# Designing a minibinder against ribosomal protein mL53

The target is mL53, a protein of the large mitochondrial ribosomal subunit, from Chromadorea nematodes.

Target sequence: MCKMWERIRFGVRWRTAERTALAVRGVDLKNVKSIQFSFDPFYHDCRSLRTFWFLISSPYVQRTNPLMKVDCDVRNDRQPPYFCANLNDGKKLLFRTSGMHVMDLLMTFNRLLGNPEFGKSGIRPLPKID

Starting binder, 83 residues: GKIIAYIRALRAFFRRRLRNSDDGDDDEIEEAENFFQFLLLLARNGNEEKILQVLEMLADKYDDKELKQAIYSVIRLIRKEQQ

Computed backbone of the complex, before any changes:
């Protein structure tokens, strides 16, 4: 992957943590009634789900819906993780998080909820390579 | 007695043990930090029984006697807070 060339063409590249923080700024939980996490803590591919949960628990995100309920189903079955977001309109969104980086998860979550995929200050597409 | 404080103490114990490893695998340290963030989230939500369940699973994962005893000490402390 040509990460060095992306930095040069874009001018200023955000570090991974900075890009994640910008994606978190786009999160708005106003239309989410509840989120139910289900995972085996010792399944090998749970880091993105746990990181997602941590990020949405921040004060910035919680202020968008302080009444949103969060629940966790701790499994011991060595099966892949997922979470379900129950929306106020009755829709249910299922996220199977295996194989997803937390950044991709945040962007997809925001897109499906109609939020910006990044916060306003971080919305800059990468230059296309011709 | 705060359950959060007990979990933080256990996290510090794990961090010290991982840092004292000769290889110092940064990914293992990051995974451990992520795992303890999960336990702290459970504590913030008042999910004490799930914390106990996860800690027993954690103790079963390792053969290290010192590590197991640290985990069981935290389990006992949390159960005392429930009384």
């Amino acid at each position: 992957m040509c990460k060095m060339w992306e930095r040069i063409r874009f001018g200023v590249r955000w570090r991974t943590a900075e890009r994640t923080a910008l994606a978190v700024r786009g999160v708005d939980l106003k239309n989410v009634k509840s989120i139910q996490f289900s995972f085996d803590p010792f399944y090998h591919d749970c880091r993105s789900l746990r990181t997602f949960w941590f990020l949405i628990s921040s004060p910035y995100v919680q202020r968008t819906n302080p009444l949103m309920k969060v629940d966790c189903d701790v499994r011991n079955d060595r099966q892949p993780p997922y979470f379900c977001a129950n929306l106020n309109d009755g829709k249910k969104l299922l996220f199977r998080t295996s194989g997803m980086h937390v950044m991709d998860l945040l962007m997809t979550f925001n897109r499906l909820l109609g939020n910006p995929e990044f916060g306003k200050s971080g919305i800059r597409p990468l230059p296309k390579i011709d | 007695g705060k359950i959060i404080a007990y979990i933080r103490a256990l996290r510090a114990f794990f961090r010290r043990r991982l840092r004292n490893s000769d290889d110092g695998d940064d990914d293992e340290i990051e995974e451990a930090e992520n795992f303890f963030q999960f336990l702290l989230l459970l504590a913030r939500n008042g999910n004490e029984e799930k914390i106990l369940q996860v800690l027993e699973m954690l103790a079963d994962k390792y053969d290290d006697k010192e590590l197991k005893q640290a985990i069981y000490s935290v389990i006992r402390l949390i159960r005392k807070e429930q009384q």

The target's site combines a helix (Leu49, Arg50, Trp53, Phe54, Ser57), strand residues (Phe39, Cys72, Val74) and loops carrying Pro41, Phe42 and Asn76. The binder meets it with helices 2 and 3.

All structures and binding effects here are computed, not measured. Each design mutates the template, meaning the best binder so far, and is compared with it.

## 1. Phe38Tyr

Problem: We introduce Phe38Tyr in helix 2. What happens to binding?

Solution: Predicted binding increases, and Tyr38 enters the template. Phenylalanine contacts the target's Phe39, Pro41, Arg50 and Trp53. Tyrosine gives up Trp53 but reaches Cys46 and Leu49, so its longer ring system probably fits this pocket better. The gain comes although the binder's Asp27 and Glu30 lose their salt bridges to the target's Arg47.

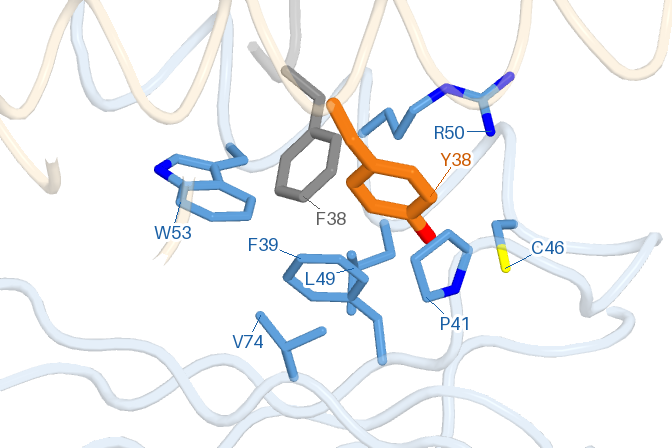
Phe38Tyr, old side chain gray and new orange, with target residues including Phe39, Cys46 and Leu49 in blue. Each close-up shows one of several predicted models, with close polar atoms joined by dashes; a bond that most other predictions lack is treated as absent in the text.

## 2. Lys50Leu

Problem: Is the Lys50Leu variant, altered in helix 3, worse at binding than the template?

Solution: No, it is predicted to be better, and Leu50 is kept. Both side chains touch the target's Cys72 and Val74, but leucine plausibly covers this nonpolar patch without bringing a charge to it. The binder also gains contacts from Leu42 to Cys72 and from Asn45 to Val70.

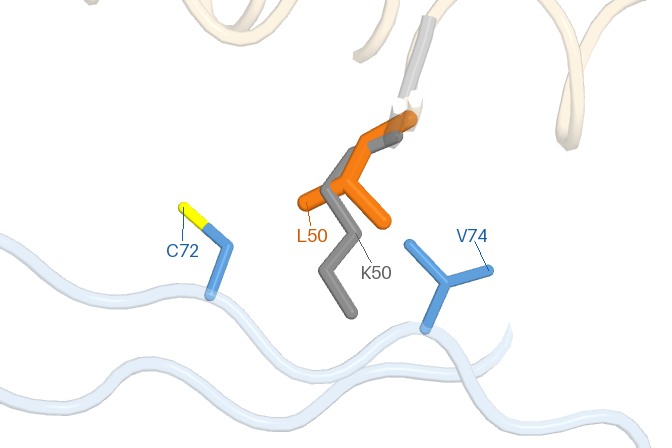
Lys50Leu beside target Cys72 and Val74.

## 3. Leu41Glu + Gln53Glu

Problem: Should the Leu41Glu + Gln53Glu variant bind worse than the template?

Solution: Yes, far worse by prediction, with no reliable binding arrangement. Leu41 in helix 2 lies against the target's Arg50, Trp53 and Phe54, and Gln53 in helix 3 against Val74. Charges probably suit these largely nonpolar surfaces poorly, but the two effects cannot be separated.

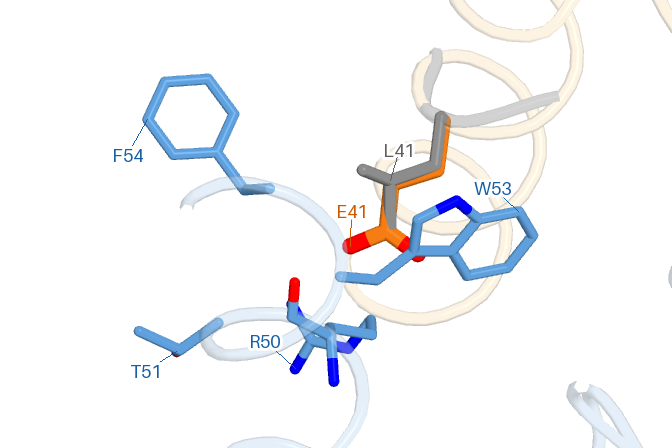
Leu41Glu laid onto the template's pose, near target Arg50, Trp53 and Phe54.

## 4. Asn45Ala

Problem: How does binding respond to Asn45Ala in helix 2?

Solution: It is predicted to decrease. Asparagine touches the target's Val70 and hydrogen-bonds to its backbone. Alanine has no polar side chain and makes no lasting contact, which likely explains the loss.

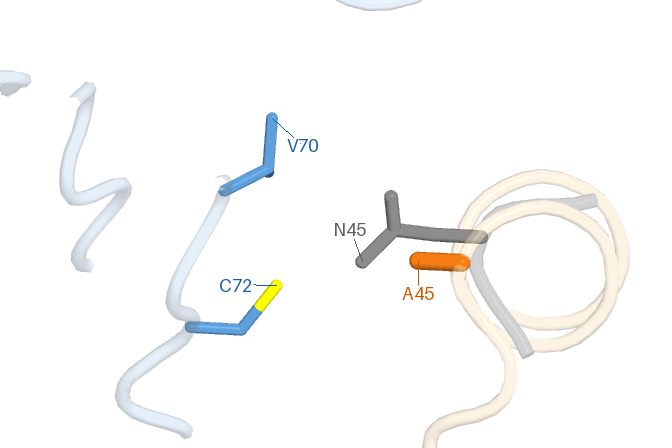
Asn45Ala near target Val70 and Cys72.

## 5. Lys61Tyr

Problem: Is Lys61Tyr, in helix 3, a weaker binder than the template?

Solution: Yes, it is modelled as weaker. Both lysine and tyrosine rest on the target's Phe42, so the aromatic ring finds no new partner. The contacts do not explain the decline.

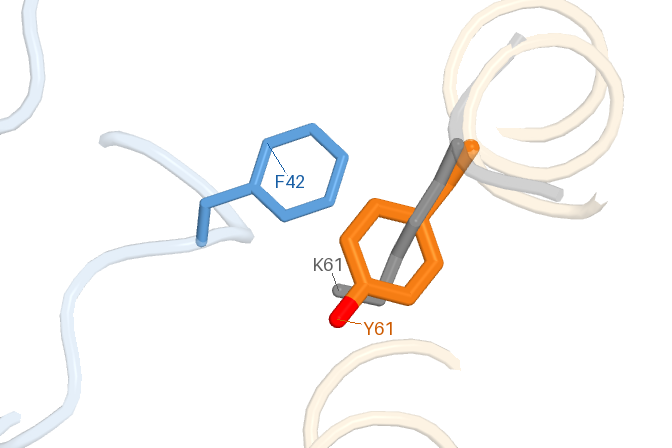
Lys61Tyr beside target Phe42.

## 6. Leu42Phe

Problem: Should we expect Leu42Phe, in helix 2, to weaken binding?

Solution: Yes, the predicted drop is large. Leucine touches the target's Phe39, Trp53 and Cys72, whereas phenylalanine misses Cys72. The binder's Asn34 and Arg44 also lose hydrogen bonds to Arg50 and Ser57, suggesting that the bulky ring disturbs how the helix sits.

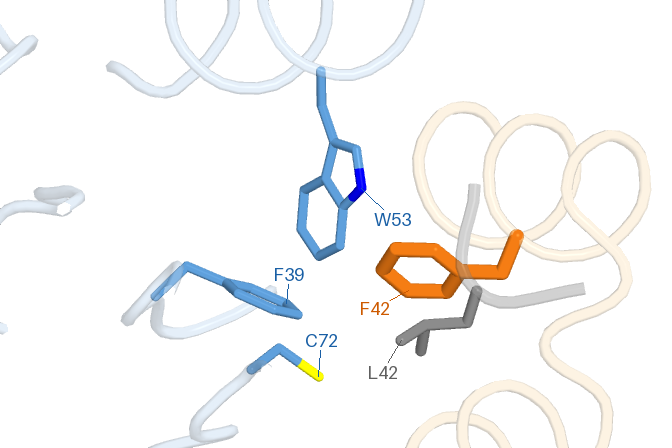
Leu42Phe among target Phe39, Trp53 and Cys72.

## 7. Leu42Ile + Gln53Met

Problem: What happens to binding with Leu42Ile + Gln53Met?

Solution: Predicted binding falls sharply. Isoleucine only grazes leucine's partners on the target, and the binder's Asn45 loses its hydrogen bond to Val70. Methionine keeps glutamine's contact with the target's Val74. Isoleucine's branching near the backbone may fit poorly, though either mutation could be responsible.

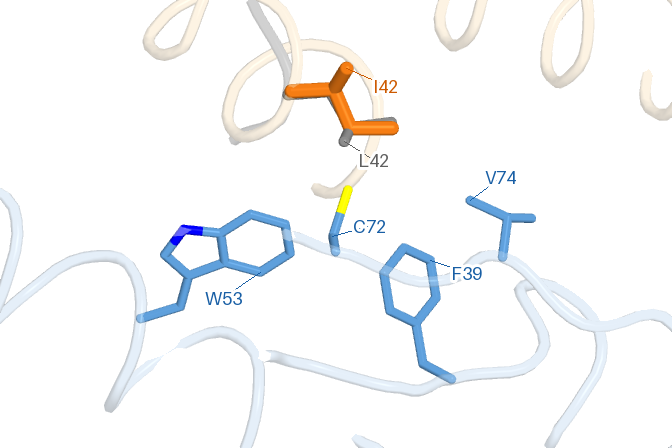
Leu42Ile near target Phe39, Trp53, Cys72 and Val74.

## 8. Leu42Ala

Problem: Is the Leu42Ala variant worse at binding than the template?

Solution: Yes, it is predicted to be worse, though less severely than Leu42Phe. Alanine is too short to hold the target's Phe39, Trp53 and Cys72. The binder's Leu50 picks up Trp53 and Asn45 shifts its hydrogen bond from Val70 to Ser57, apparently without making up the loss.

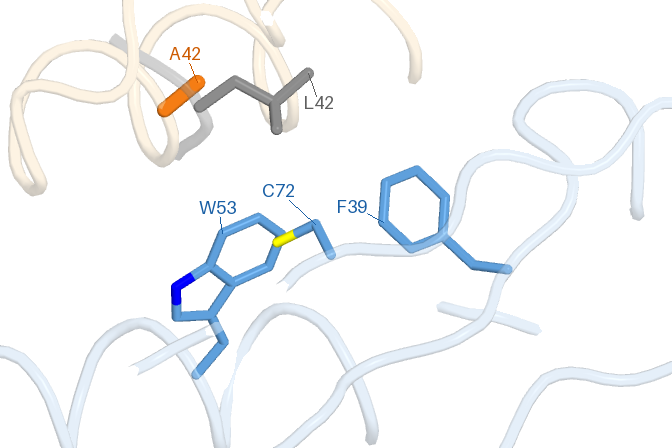
Leu42Ala facing target Phe39, Trp53 and Cys72.

## 9. Leu41Val

Problem: Should Leu41Val bind worse than the template?

Solution: Yes, far worse in the prediction, which settles on no dependable pose. Valine is nonpolar too, but shorter and less suited to helices. Spanning the target's Arg50, Trp53 and Phe54 probably takes leucine's reach and shape.

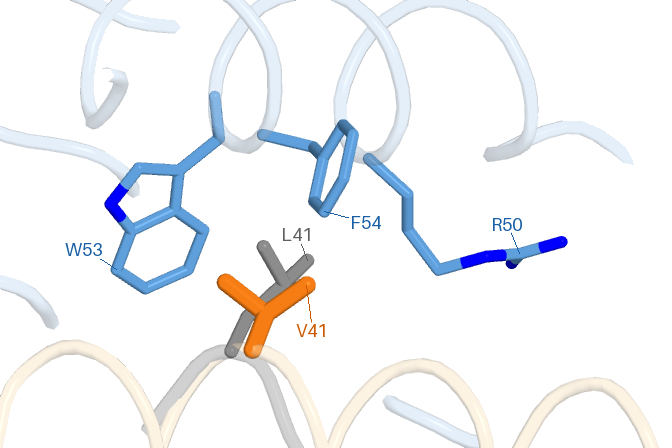
Leu41Val with target Arg50, Trp53 and Phe54.

## 10. Lys61Ile

Problem: We introduce Lys61Ile. How does binding change?

Solution: It is expected to decrease. Isoleucine keeps the contact with the target's Phe42, while the binder's Arg44 loses its hydrogen bond to Ser57. As with tyrosine, a more hydrophobic residue does not help, perhaps because this position is partly exposed to water.

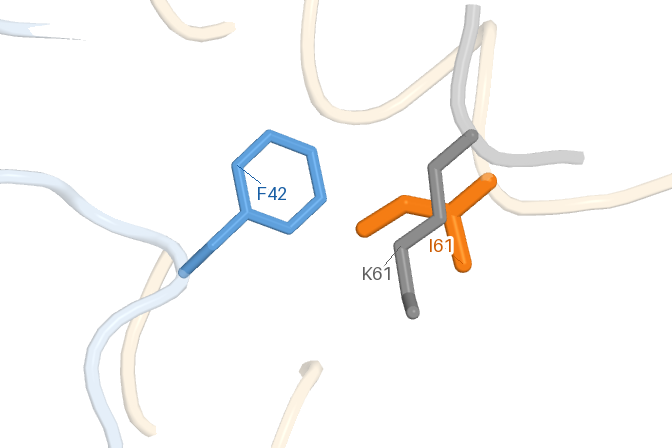
Lys61Ile beside target Phe42.

## 11. Tyr38Trp + Asn45Leu

Problem: Is Tyr38Trp + Asn45Leu a poorer binder than the template?

Solution: Yes, it is predicted to be much poorer, and the binder shifts on the target. Tryptophan gains the target's Trp53 but loses Pro41, Cys46 and Leu49. Leucine forfeits the hydrogen bond to Val70 and only brushes Trp53 and Ser57. Either change could drive the loss.

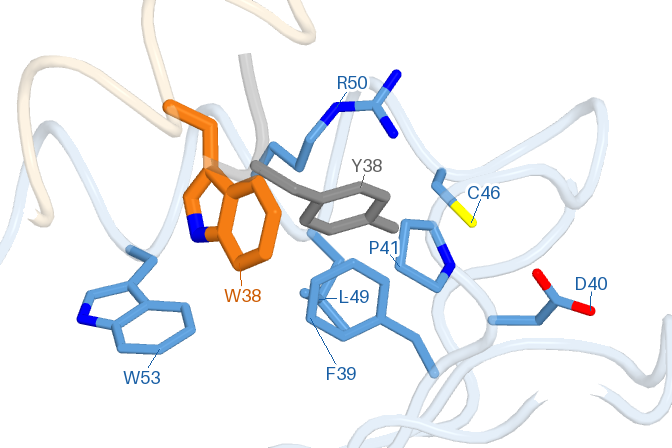
Tyr38Trp near target Phe39, Pro41, Cys46, Leu49 and Trp53.

## 12. Tyr38Ala

Problem: Should Tyr38Ala weaken binding relative to the template?

Solution: Yes, greatly, according to the prediction. Of tyrosine's partners on the target, alanine retains only Phe39, and the binder's Asn34 and Gln37 lose interactions with Arg50. The ring appears to anchor this stretch of helix 2.

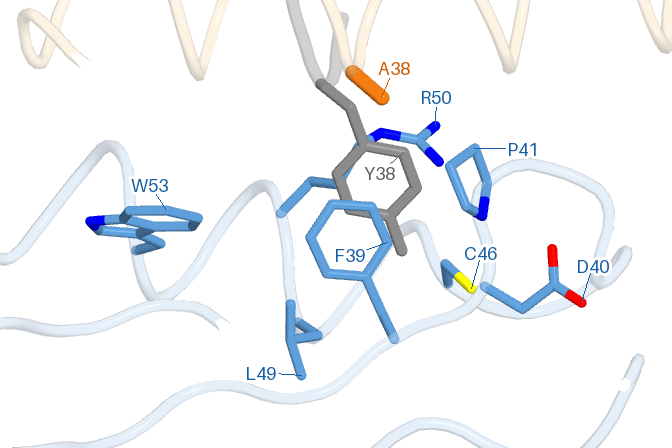
Tyr38Ala with target Phe39, Pro41, Cys46, Leu49 and Arg50.

## 13. Tyr38Trp + Leu42Glu

Problem: What does Tyr38Trp + Leu42Glu do to binding?

Solution: Predicted binding drops steeply, and no credible pose emerges. A wider ring replaces the fitted tyrosine, and a charge replaces the leucine facing the target's Phe39, Trp53 and Cys72. Both are plausible causes, and neither is tested alone.

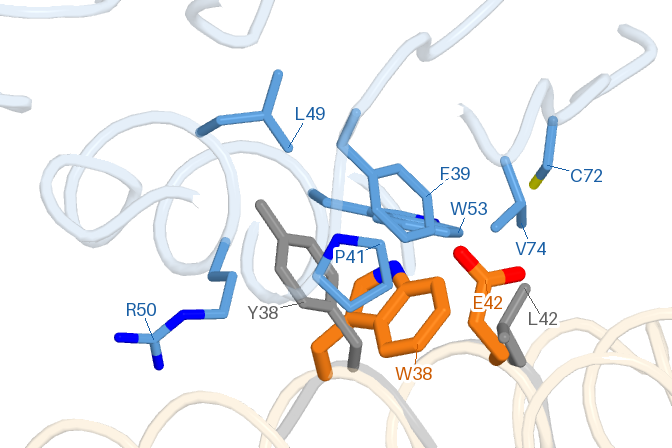
Tyr38Trp + Leu42Glu laid onto the template's pose, near target Phe39, Leu49, Trp53 and Cys72.

## 14. Met57His

Problem: Is Met57His, in helix 3, worse at binding than the template?

Solution: Yes, it is modelled as far worse. Methionine stretches across the target's Pro41, Phe42 and Asn76, while histidine reaches only Phe42. A flexible, nonpolar chain probably follows these loops better than a rigid, polar ring.

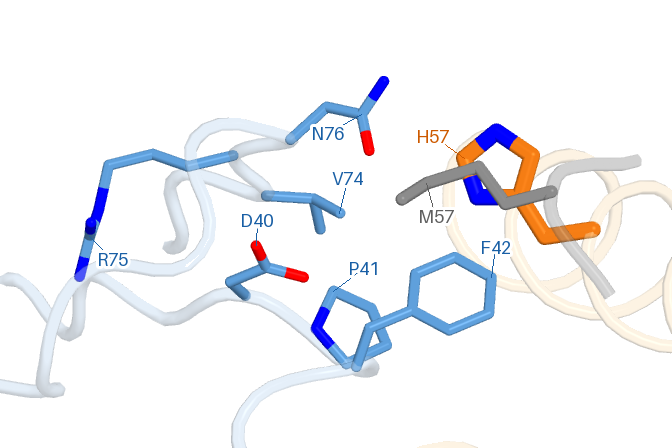
Met57His near target Pro41, Phe42 and Asn76.

## 15. Phe35Ala + Leu42Ala

Problem: Should Phe35Ala + Leu42Ala, both in helix 2, bind worse than the template?

Solution: No, it is predicted to bind better, and both mutations enter the template. Ala35 keeps phenylalanine's contacts with the target's Pro41 and Phe42 and adds a backbone-to-backbone hydrogen bond with Pro41. Ala42 loses leucine's contacts. Elsewhere, the binder's Asn34 trades its hydrogen bond to Arg50 for one to the Tyr43 backbone, Glu31 meets Phe42, and Leu50 reaches Phe39.

Removing the ring may let the helix approach the target's loop. Since Leu42Ala alone was unfavorable, the gain seems to need Phe35Ala, either by itself or through the pairing.

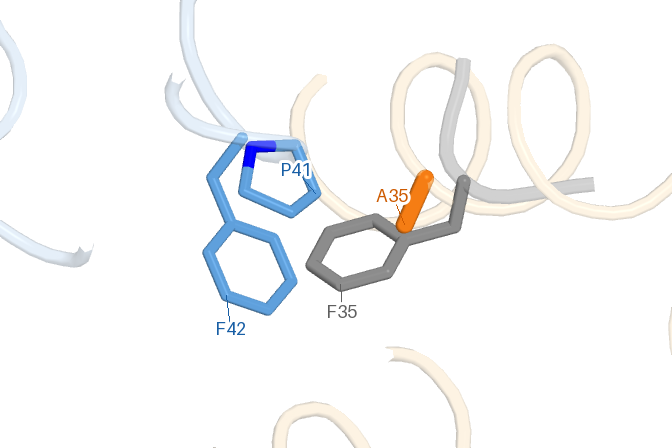
Phe35Ala beside target Pro41 and Phe42.

## 16. Leu50Lys

Problem: We introduce Leu50Lys. What happens to binding?

Solution: Predicted binding decreases greatly. Lysine hydrogen-bonds to the target's Cys72 backbone and touches Val74, but gives up Phe39. The binder's Asn34 and Ala35 lose their hydrogen bonds to the target's loop. As in design 2, nonpolar packing seems more valuable here.

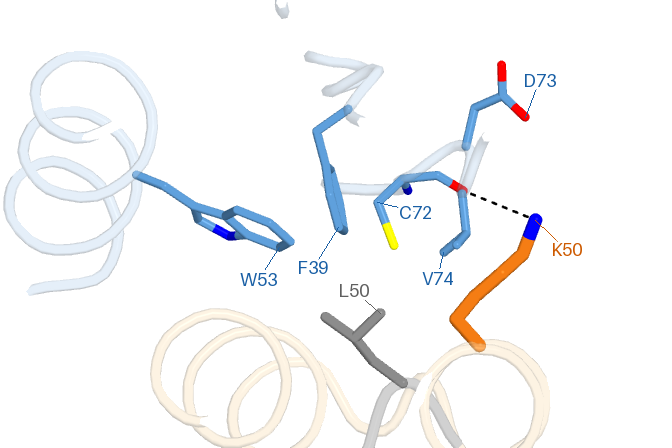
Leu50Lys near target Phe39, Cys72 and Val74.

## 17. Glu31Leu

Problem: Is Glu31Leu, in helix 2, a weaker binder than the template?

Solution: Yes, it is computed to be weaker. Leucine keeps the target's Phe42 and adds His44, but the binder's Ala35 loses its hold on Pro41, including the hydrogen bond. The added contact may come at the cost of the close fit against the loop.

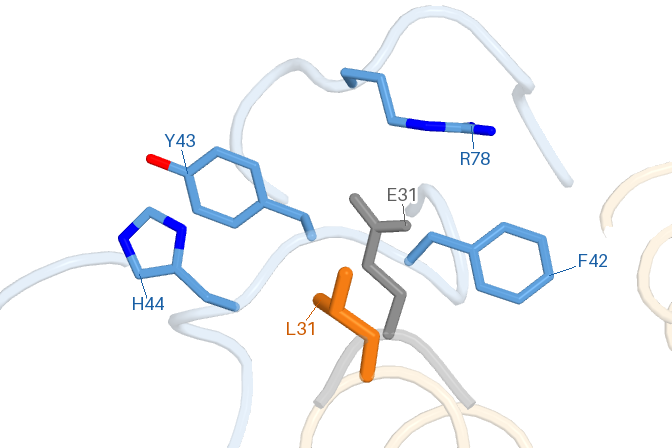
Glu31Leu near target Phe42, Tyr43 and His44.

## 18. Gly24Ile + Leu50Lys

Problem: Should Gly24Ile + Leu50Lys bind worse than the template?

Solution: Yes, far worse by prediction. Position 24, in a binder loop, makes no lasting target contact with either residue. Lys50 again gives up the target's Phe39, and the hydrogen bonds to Pro41 and Tyr43 disappear. Design 16 suggests that lysine alone is enough to explain this.

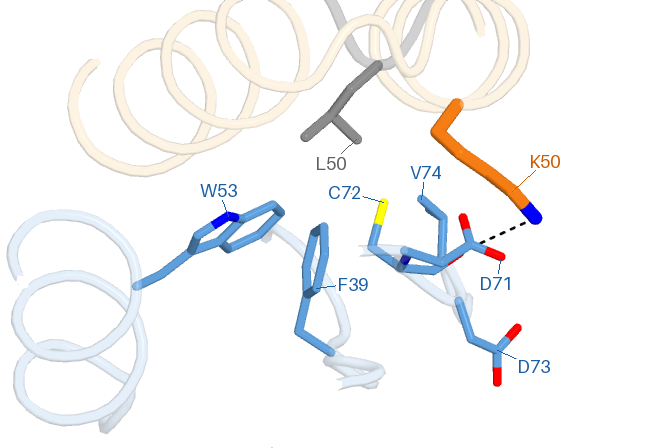
Leu50Lys with target Phe39, Cys72 and Val74.

## 19. Lys65Pro

Problem: How does binding respond to Lys65Pro in helix 4?

Solution: Predicted binding stays about the same, and the template is unchanged. Neither residue steadily touches the target. Proline often disrupts helices, but may be tolerated because it sits near the start of this one.

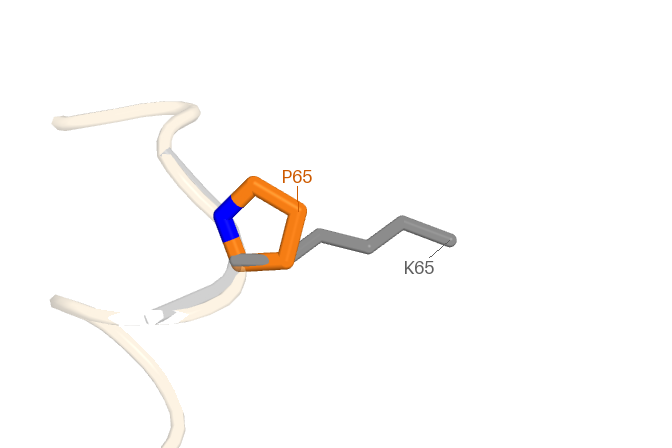
Lys65Pro, with no target residue close enough to be drawn.

## What the target favors

The best binder is design 15, which carries Phe35Ala + Phe38Tyr + Leu42Ala + Lys50Leu. It is predicted to bind far better than the starting design, with a confidently modelled interface.

Final sequence: GKIIAYIRALRAFFRRRLRNSDDGDDDEIEEAENAFQYLLLAARNGNEELILQVLEMLADKYDDKELKQAIYSVIRLIRKEQQ

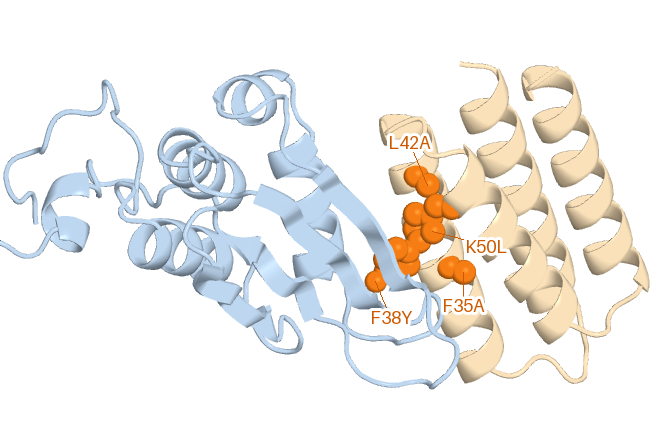
The final complex, target pale blue and binder pale orange, with side chains that differ from the start as orange spheres.

On binder helix 2, the predictions favor tyrosine at 38, in the pocket formed by the target's Phe39, Pro41, Cys46, Leu49 and Arg50, and leucine at 41, against Trp53 and Phe54. Alanine at 35, tested only alongside alanine at 42, appears to allow backbone hydrogen bonding to the target's loop. Glutamate is preferred to leucine at 31.

On helix 3, they favor leucine at 50, against the target's Phe39 and Cys72, and methionine at 57, across Pro41, Phe42 and Asn76. Lysine at 61 is preferred to tyrosine or isoleucine.

The predictions argue against shortening binder residues 38 or 41, a bulky ring at 42, lysine at 50 and histidine at 57. Overall, they favor closely fitted, mostly nonpolar side chains supported by hydrogen bonds to the target's backbone, rather than simply more hydrophobic bulk.